# Antibody mutants against TFB5

The target is general transcription and DNA repair factor IIH subunit TFB5, from Didymosphaeriaceae.

Target sequence: MVKAVPGVLVKCDPSIKALILNLDKEFGNQYVIEDLGDEEHLLVKNDRIQELKRRVQEEISKRIETKLDEDE

Starting antibody Fv: VH: QVQLVQSGAEVKKPGSSVKVSCKASGGSSSKLLISWVRQAPGQGLEWMGGILLYSGRTNYAQKFQGRVTITADESSAYMELSSLRSEDTAVYYCATYVESFFGDPEEYWGQGTLVTVSS VL: DIQMTQSPSTLSASVGDRVTITCRASQNIDDNLAWYQQKPGKAPNLLIYKASTLFTGVPSRFSGSGSGTEFTLTISSLQPDDLATYYCQQYYDDLTFGQGTKVEVK

Predicted starting complex, target first:
Amino acid sequence: MVKAVPGVLVKCDPSIKALILNLDKEFGNQYVIEDLGDEEHLLVKNDRIQELKRRVQEEISKRIETKLDEDE
Amino acid sequence: QVQLVQSGAEVKKPGSSVKVSCKASGGSSSKLLISWVRQAPGQGLEWMGGILLYSGRTNYAQKFQGRVTITADESSAYMELSSLRSEDTAVYYCATYVESFFGDPEEYWGQGTLVTVSS
Amino acid sequence: DIQMTQSPSTLSASVGDRVTITCRASQNIDDNLAWYQQKPGKAPNLLIYKASTLFTGVPSRFSGSGSGTEFTLTISSLQPDDLATYYCQQYYDDLTFGQGTKVEVK
Repeated sequence: MVKAVPGVLVKCDPSIKALILNLDKEFGNQYVIEDLGDEEHLLVKNDRIQELKRRVQEEISKRIETKLDEDE
Repeated sequence: QVQLVQSGAEVKKPGSSVKVSCKASGGSSSKLLISWVRQAPGQGLEWMGGILLYSGRTNYAQKFQGRVTITADESSAYMELSSLRSEDTAVYYCATYVESFFGDPEEYWGQGTLVTVSS
Repeated sequence: DIQMTQSPSTLSASVGDRVTITCRASQNIDDNLAWYQQKPGKAPNLLIYKASTLFTGVPSRFSGSGSGTEFTLTISSLQPDDLATYYCQQYYDDLTFGQGTKVEVK
């Protein structure tokens, strides 16, 4: 894996990007180095990307569970 | 899909400079992180530095600090190596890597540019 | 900074043999290691990243293992198409490559 600068370029769906930016704010900006100003890319700290993936997965799961409870 | 196309081979004299280009096309080509890697004949791979095309932010390998300058425009990266010596004879590659949050990562390499430094 | 040392430098094996290449880092790099295959006249191809994760489209006979300072690339059954030079590369701090391992078929 070849990196050009501190961090890794991440491509993700716009809804996932929005979620990441919200989580980053919530956790003291410890994940995102730079928002590239588009809908699909972020520069993320290399040593934080696996933790970020985990938190995003957890947040998606919570939102799915909450939606199911409301529909019942 | 991203494609990286590099400029053609160069023959240079010692003491001069060379500038190699790498044009990115397809996909989100203006957002790429472009790395430069070289390989002297019969030798291994050496990372020289890289640039984020969007912002122009750079990082240089310590070995090349002071001799290499990497620049960019919207879709191309440029690597300039100054004060050329015969040991700078190598194939110079540009490459990029893109992480995907829930999909597979992608990696692309240019075709390589031979730079020959001789009298 | 971080030196990557591969062994062996050259390896001869027969088709069907299990081939093992090792890579040592001069300091802990966790799992921030990639393996590349390069054939003459071609750019390198990514095989493995995060020490053990197979890159898309890479045949399953390739596998990687290790963490910290010692890493191994294994080809379970060598094929003629696997004649190449193999490089490890750390991406923990900047980027450095090992010196390469040339694999030849007897």

Every structure and binding outcome here is computed rather than measured. Each chain is numbered sequentially; H: and L: mark the antibody's heavy and light chains, and target residues have no prefix.

## CDR-H3 and the light chain

Would H:F101M + H:E107D help or hurt the interaction with the target?

Prediction: Neither, really, so the starting antibody remains the working design. In CDR-H3, methionine keeps much of phenylalanine's hydrophobic contact, including V10, I16, I20 and V56, but loses L52 and a backbone hydrogen bond to K11. H:E107 only grazes M1 and V2, so shortening it probably costs little here.

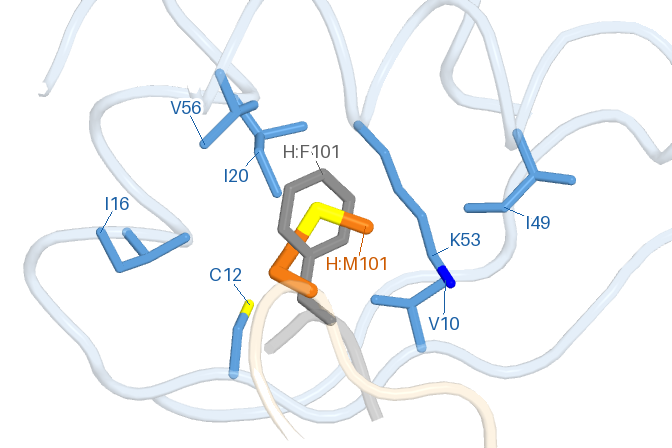
H:F101M beside V10, I16, I20 and V56, with the old side chain gray, the new one orange and target residues blue. In every panel, a dashed line is a polar contact in that particular model; only those that persist from model to model count as bonds in the text.

Which better describes the H:V98I mutant: a stronger binder than the working design, or a weaker one?

Prediction: A much stronger binder, and it becomes the working design. Both side chains rest on L9, in a target strand. Isoleucine's extra carbon may fill the space better, but the contacts hardly explain so large a gain.

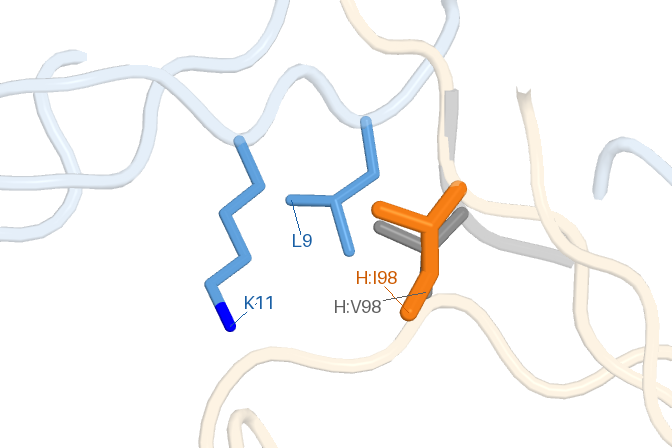
H:V98I beside L9 and K11.

Is binding better after H:S100R + L:L95V, or not?

Prediction: Better, yes, and both are kept. Arginine puts a positive charge near K11, hardly an obvious benefit, while the smaller valine in CDR-L3 keeps K3 and releases V2. H:S35 now meets A4, and H:W47 hydrogen-bonds to the K3 backbone. The target's N-terminus may sit better, though neither mutation can be credited alone.

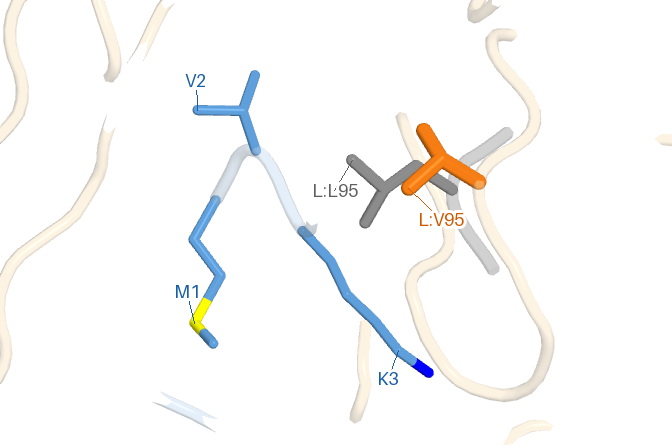
L:L95V beside M1, V2 and K3.

Would H:E107H + L:K50Y help or hurt?

Prediction: Hurt, badly, so both are dropped. In the working design H:E107 now hydrogen-bonds to the V2 backbone, whereas histidine makes no lasting contact. Tyrosine in CDR-L2 lies against Q50 as lysine does. The lost bond is a plausible cause, although CDR-H1 also loses contacts.

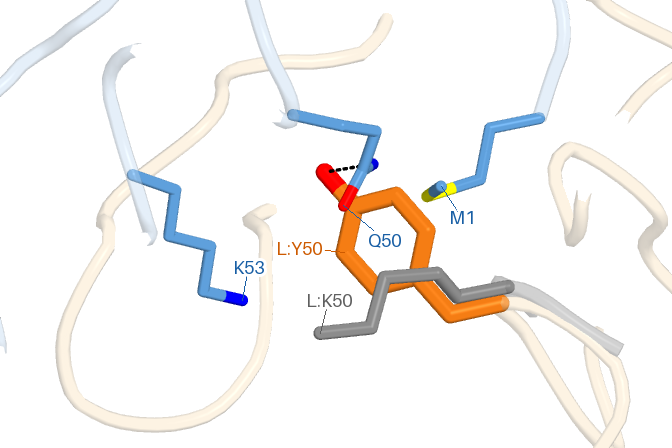
L:K50Y near M1, Q50 and K53, with the old binder overlaid on the new pose.

## CDR-H1, CDR-H2 and their neighbors

Is H:K31L + H:R57M a stronger binder than the working design, or a weaker one?

Prediction: A far weaker one, and it is discarded. H:K31 in CDR-H1 touches L36, D38 and H41 and hydrogen-bonds to the L36 backbone; leucine keeps none of this. In CDR-H2, methionine trades the salt bridge with E34 for contact with V5. Removing positive charges beside an acidic stretch is the likely cost.

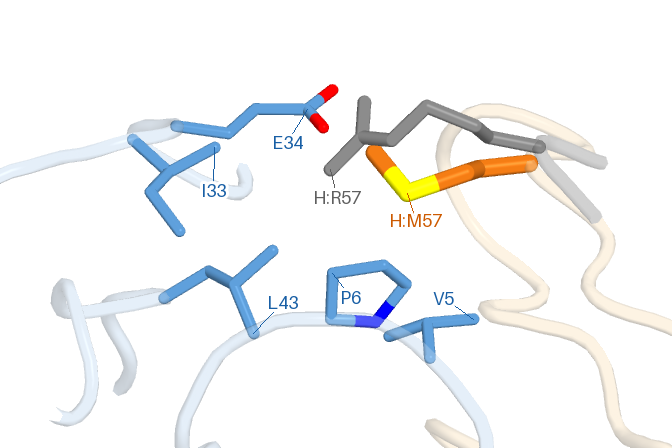
H:R57M near V5, P6 and E34.

Is binding better after H:L32I + L:Y91M, or not?

Prediction: Not. It is much worse, and neither is kept. Either residue at H:32 only brushes L9. L:Y91 lies against M1 and K3, while methionine merely grazes N46. The binder shifts and loses hydrogen bonds to H41 and L36, suggesting that the ring, the leucine or both help position it.

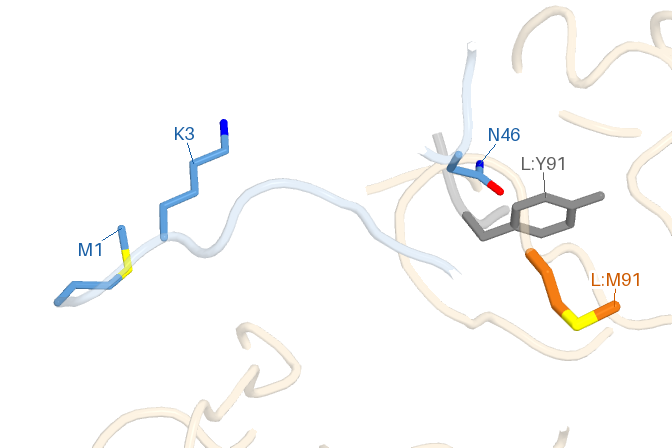
L:Y91M near M1, K3 and N46.

Would H:R57K help or hurt?

Prediction: Hurt, so arginine stays. Lysine keeps the charge but loses the salt bridge with E34 and scarcely touches V5. Charge alone seems insufficient: arginine's longer reach and broad guanidinium group probably matter.

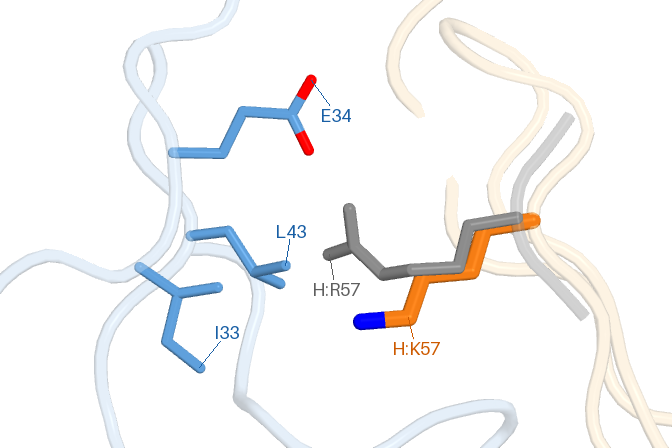
H:R57K near I33, E34 and L43.

Which describes H:K31R + H:F101I: stronger than the working design, or weaker?

Prediction: Stronger, and both join the working design. Arginine preserves lysine's contacts and adds a salt bridge with D38. Isoleucine gives up I49, L52 and K53, keeps V10, I20 and V56, and gains I16 and a backbone hydrogen bond to Q57. Either mutation could supply the gain.

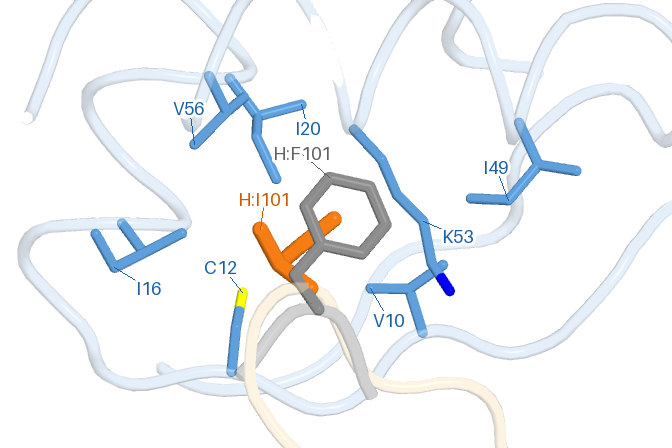
H:F101I among V10, I16, I20 and V56.

## The target's helices and strands

Is binding better after H:F102L, or not?

Prediction: Not better; essentially unchanged, so phenylalanine stays. Leucine still covers I16 and I60 on the target's helices, though contact with Q57 goes, as does H:I101's bond to it. Hydrophobic cover seems to matter more here than an aromatic ring.

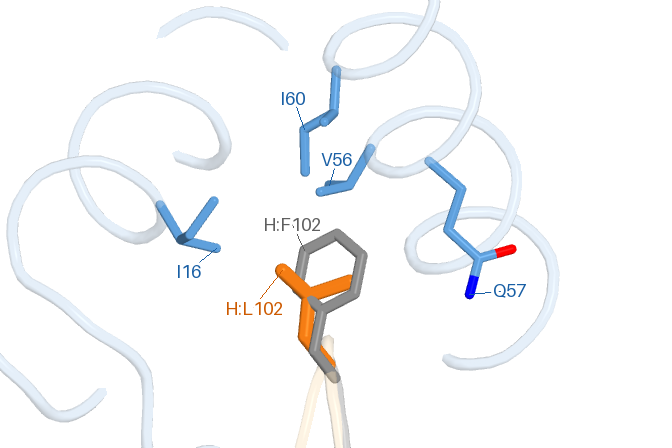
H:F102L beside I16, V56, Q57 and I60.

Would H:L32R + H:I101L help or hurt?

Prediction: Hurt, greatly, and both are dropped. Arginine, like the leucine it replaces, hardly reaches L9, but the neighboring H:R31 loses its bridge to D38. H:L101 gains K53 while losing I16, V56 and the bond to Q57. A disturbed CDR-H1, a poorer helix fit or both could be responsible.

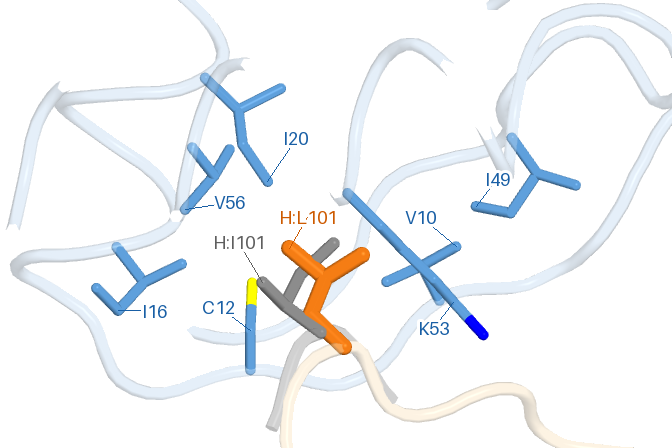
H:I101L among V10, I20, K53 and V56.

Does H:R31A + H:E99K make a stronger binder or a weaker one?

Prediction: A much weaker one, leaving the working design as it is. Alanine is too short to hold L36, D38 or H41. H:K99 retains glutamate's backbone pairing with L9 and K11, but loses V10 and the salt bridge with K53, whose charge it now shares. Both losses probably contribute.

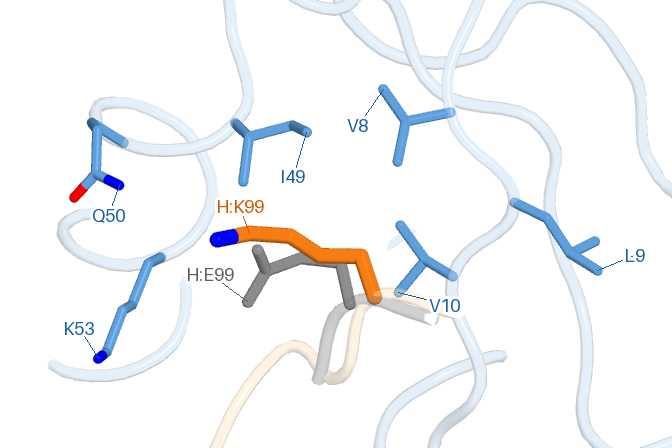
H:E99K near V8, V10, I49 and K53.

Is binding better after H:Y54K + H:Y97R, or not?

Prediction: Not. It is far worse, and both tyrosines stay. H:Y54 lies on L36 and G37, and H:Y97 on M1 and V8; their replacements only skim L36 and L9, respectively. Hydrogen bonds to the K3 backbone also vanish. Flexible, charged side chains seem poor substitutes for rings on these largely nonpolar surfaces.

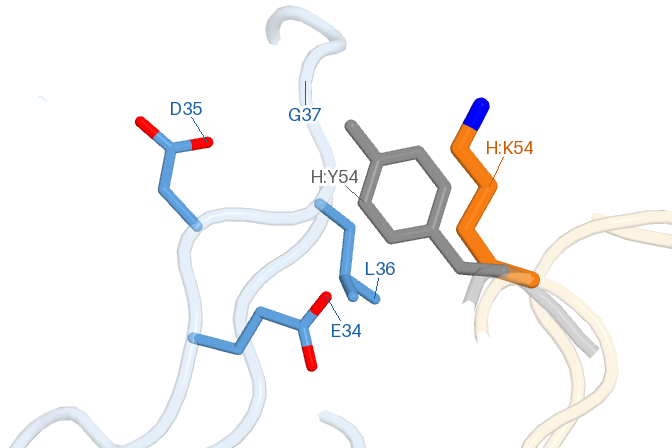
H:Y54K near E34, L36 and G37.

Would H:E99P help or hurt?

Prediction: Hurt, severely, so glutamate stays. Proline touches V8 and L9 and still pairs with the K11 backbone, but it has no amide hydrogen to donate and no charge. The L9 backbone bond and the K53 salt bridge both disappear, along with V10 and I49 contacts, which probably explains the drop.

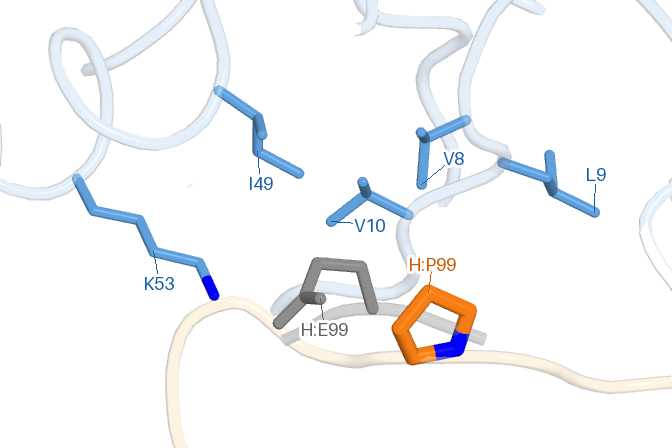
H:E99P beside V8, L9, V10 and K53.

## CDR-H2 and the interface rim

Which describes H:G50L + H:L52R: stronger than the working design, or weaker?

Prediction: Far weaker, and neither is kept. H:G50 lies just within reach of A4 and V5, yet leucine finds no stable contact. Arginine at H:52 swaps L36 for L43. H:S35 loses K3 and A4, so the added bulk may displace the target's N-terminus.

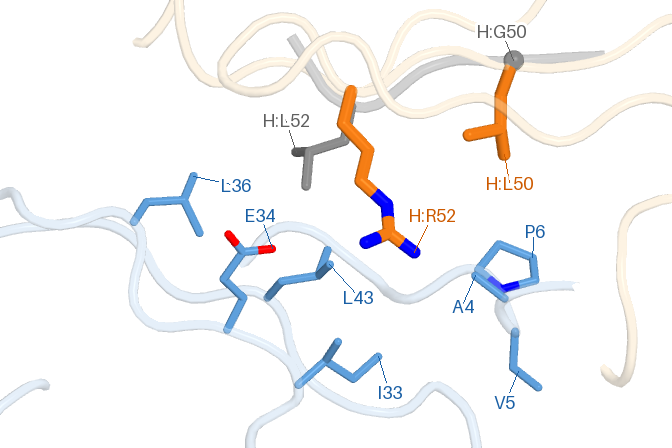
H:G50L + H:L52R near A4, V5, L36 and L43.

Is binding better after H:R100H + L:K50R, or not?

Prediction: Not better; about the same, so the working design stands. Histidine rests against K11 without arginine's charge clash and keeps the backbone bond to K53. L:R50 meets Q50 as lysine does. Both positions appear to allow some variation.

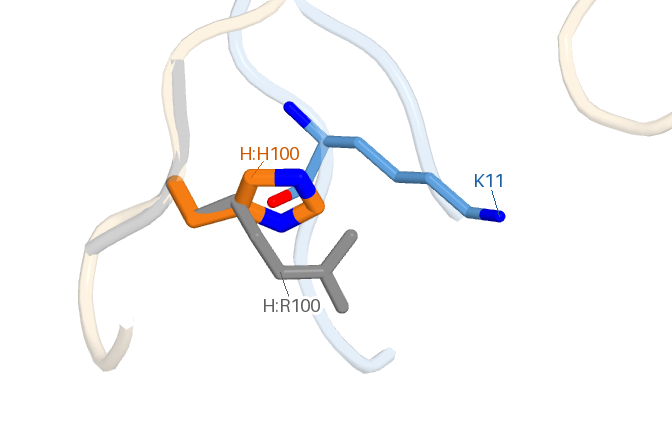
H:R100H beside K11.

## What TFB5 wants from a binder

The best design carries H:K31R + H:V98I + H:S100R + H:F101I + L:L95V. It is predicted to bind far better than the start, with a confidently modelled interface.

Final sequence: VH: QVQLVQSGAEVKKPGSSVKVSCKASGGSSSRLLISWVRQAPGQGLEWMGGILLYSGRTNYAQKFQGRVTITADESSAYMELSSLRSEDTAVYYCATYIERIFGDPEEYWGQGTLVTVSS VL: DIQMTQSPSTLSASVGDRVTITCRASQNIDDNLAWYQQKPGKAPNLLIYKASTLFTGVPSRFSGSGSGTEFTLTISSLQPDDLATYYCQQYYDDVTFGQGTKVEVK

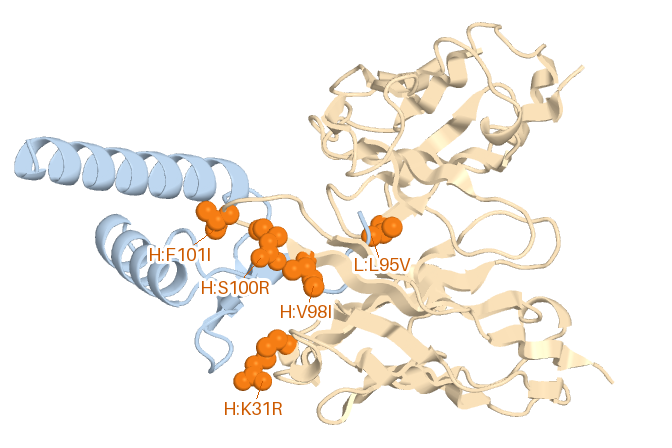
The final complex, with the target pale blue, the binder pale orange and side chains that differ from the start as orange spheres.

The predictions favor a CDR-H3 that pairs with the L9–K11 strand, with isoleucine at H:98 and glutamate at H:99 facing K53. Hydrophobic residues at H:101 and H:102 cover the helices: isoleucine suits the first, and phenylalanine or leucine the second.

Along the acidic stretch, they favor arginines at H:31 and H:57 for D38 and E34, with H:L52 and H:Y54 on L36. At the target's N-terminus, they favor rings at H:97 and L:91, valine at L:95 and a hydrogen-bond partner at H:107.

They argue against proline at H:99 and lysine at H:57. Less certainly, because these mutations come in pairs, they argue against removing the charge at H:31, altering H:L32, reversing the charge at H:99, crowding H:50 or replacing the contacting tyrosines with charged residues.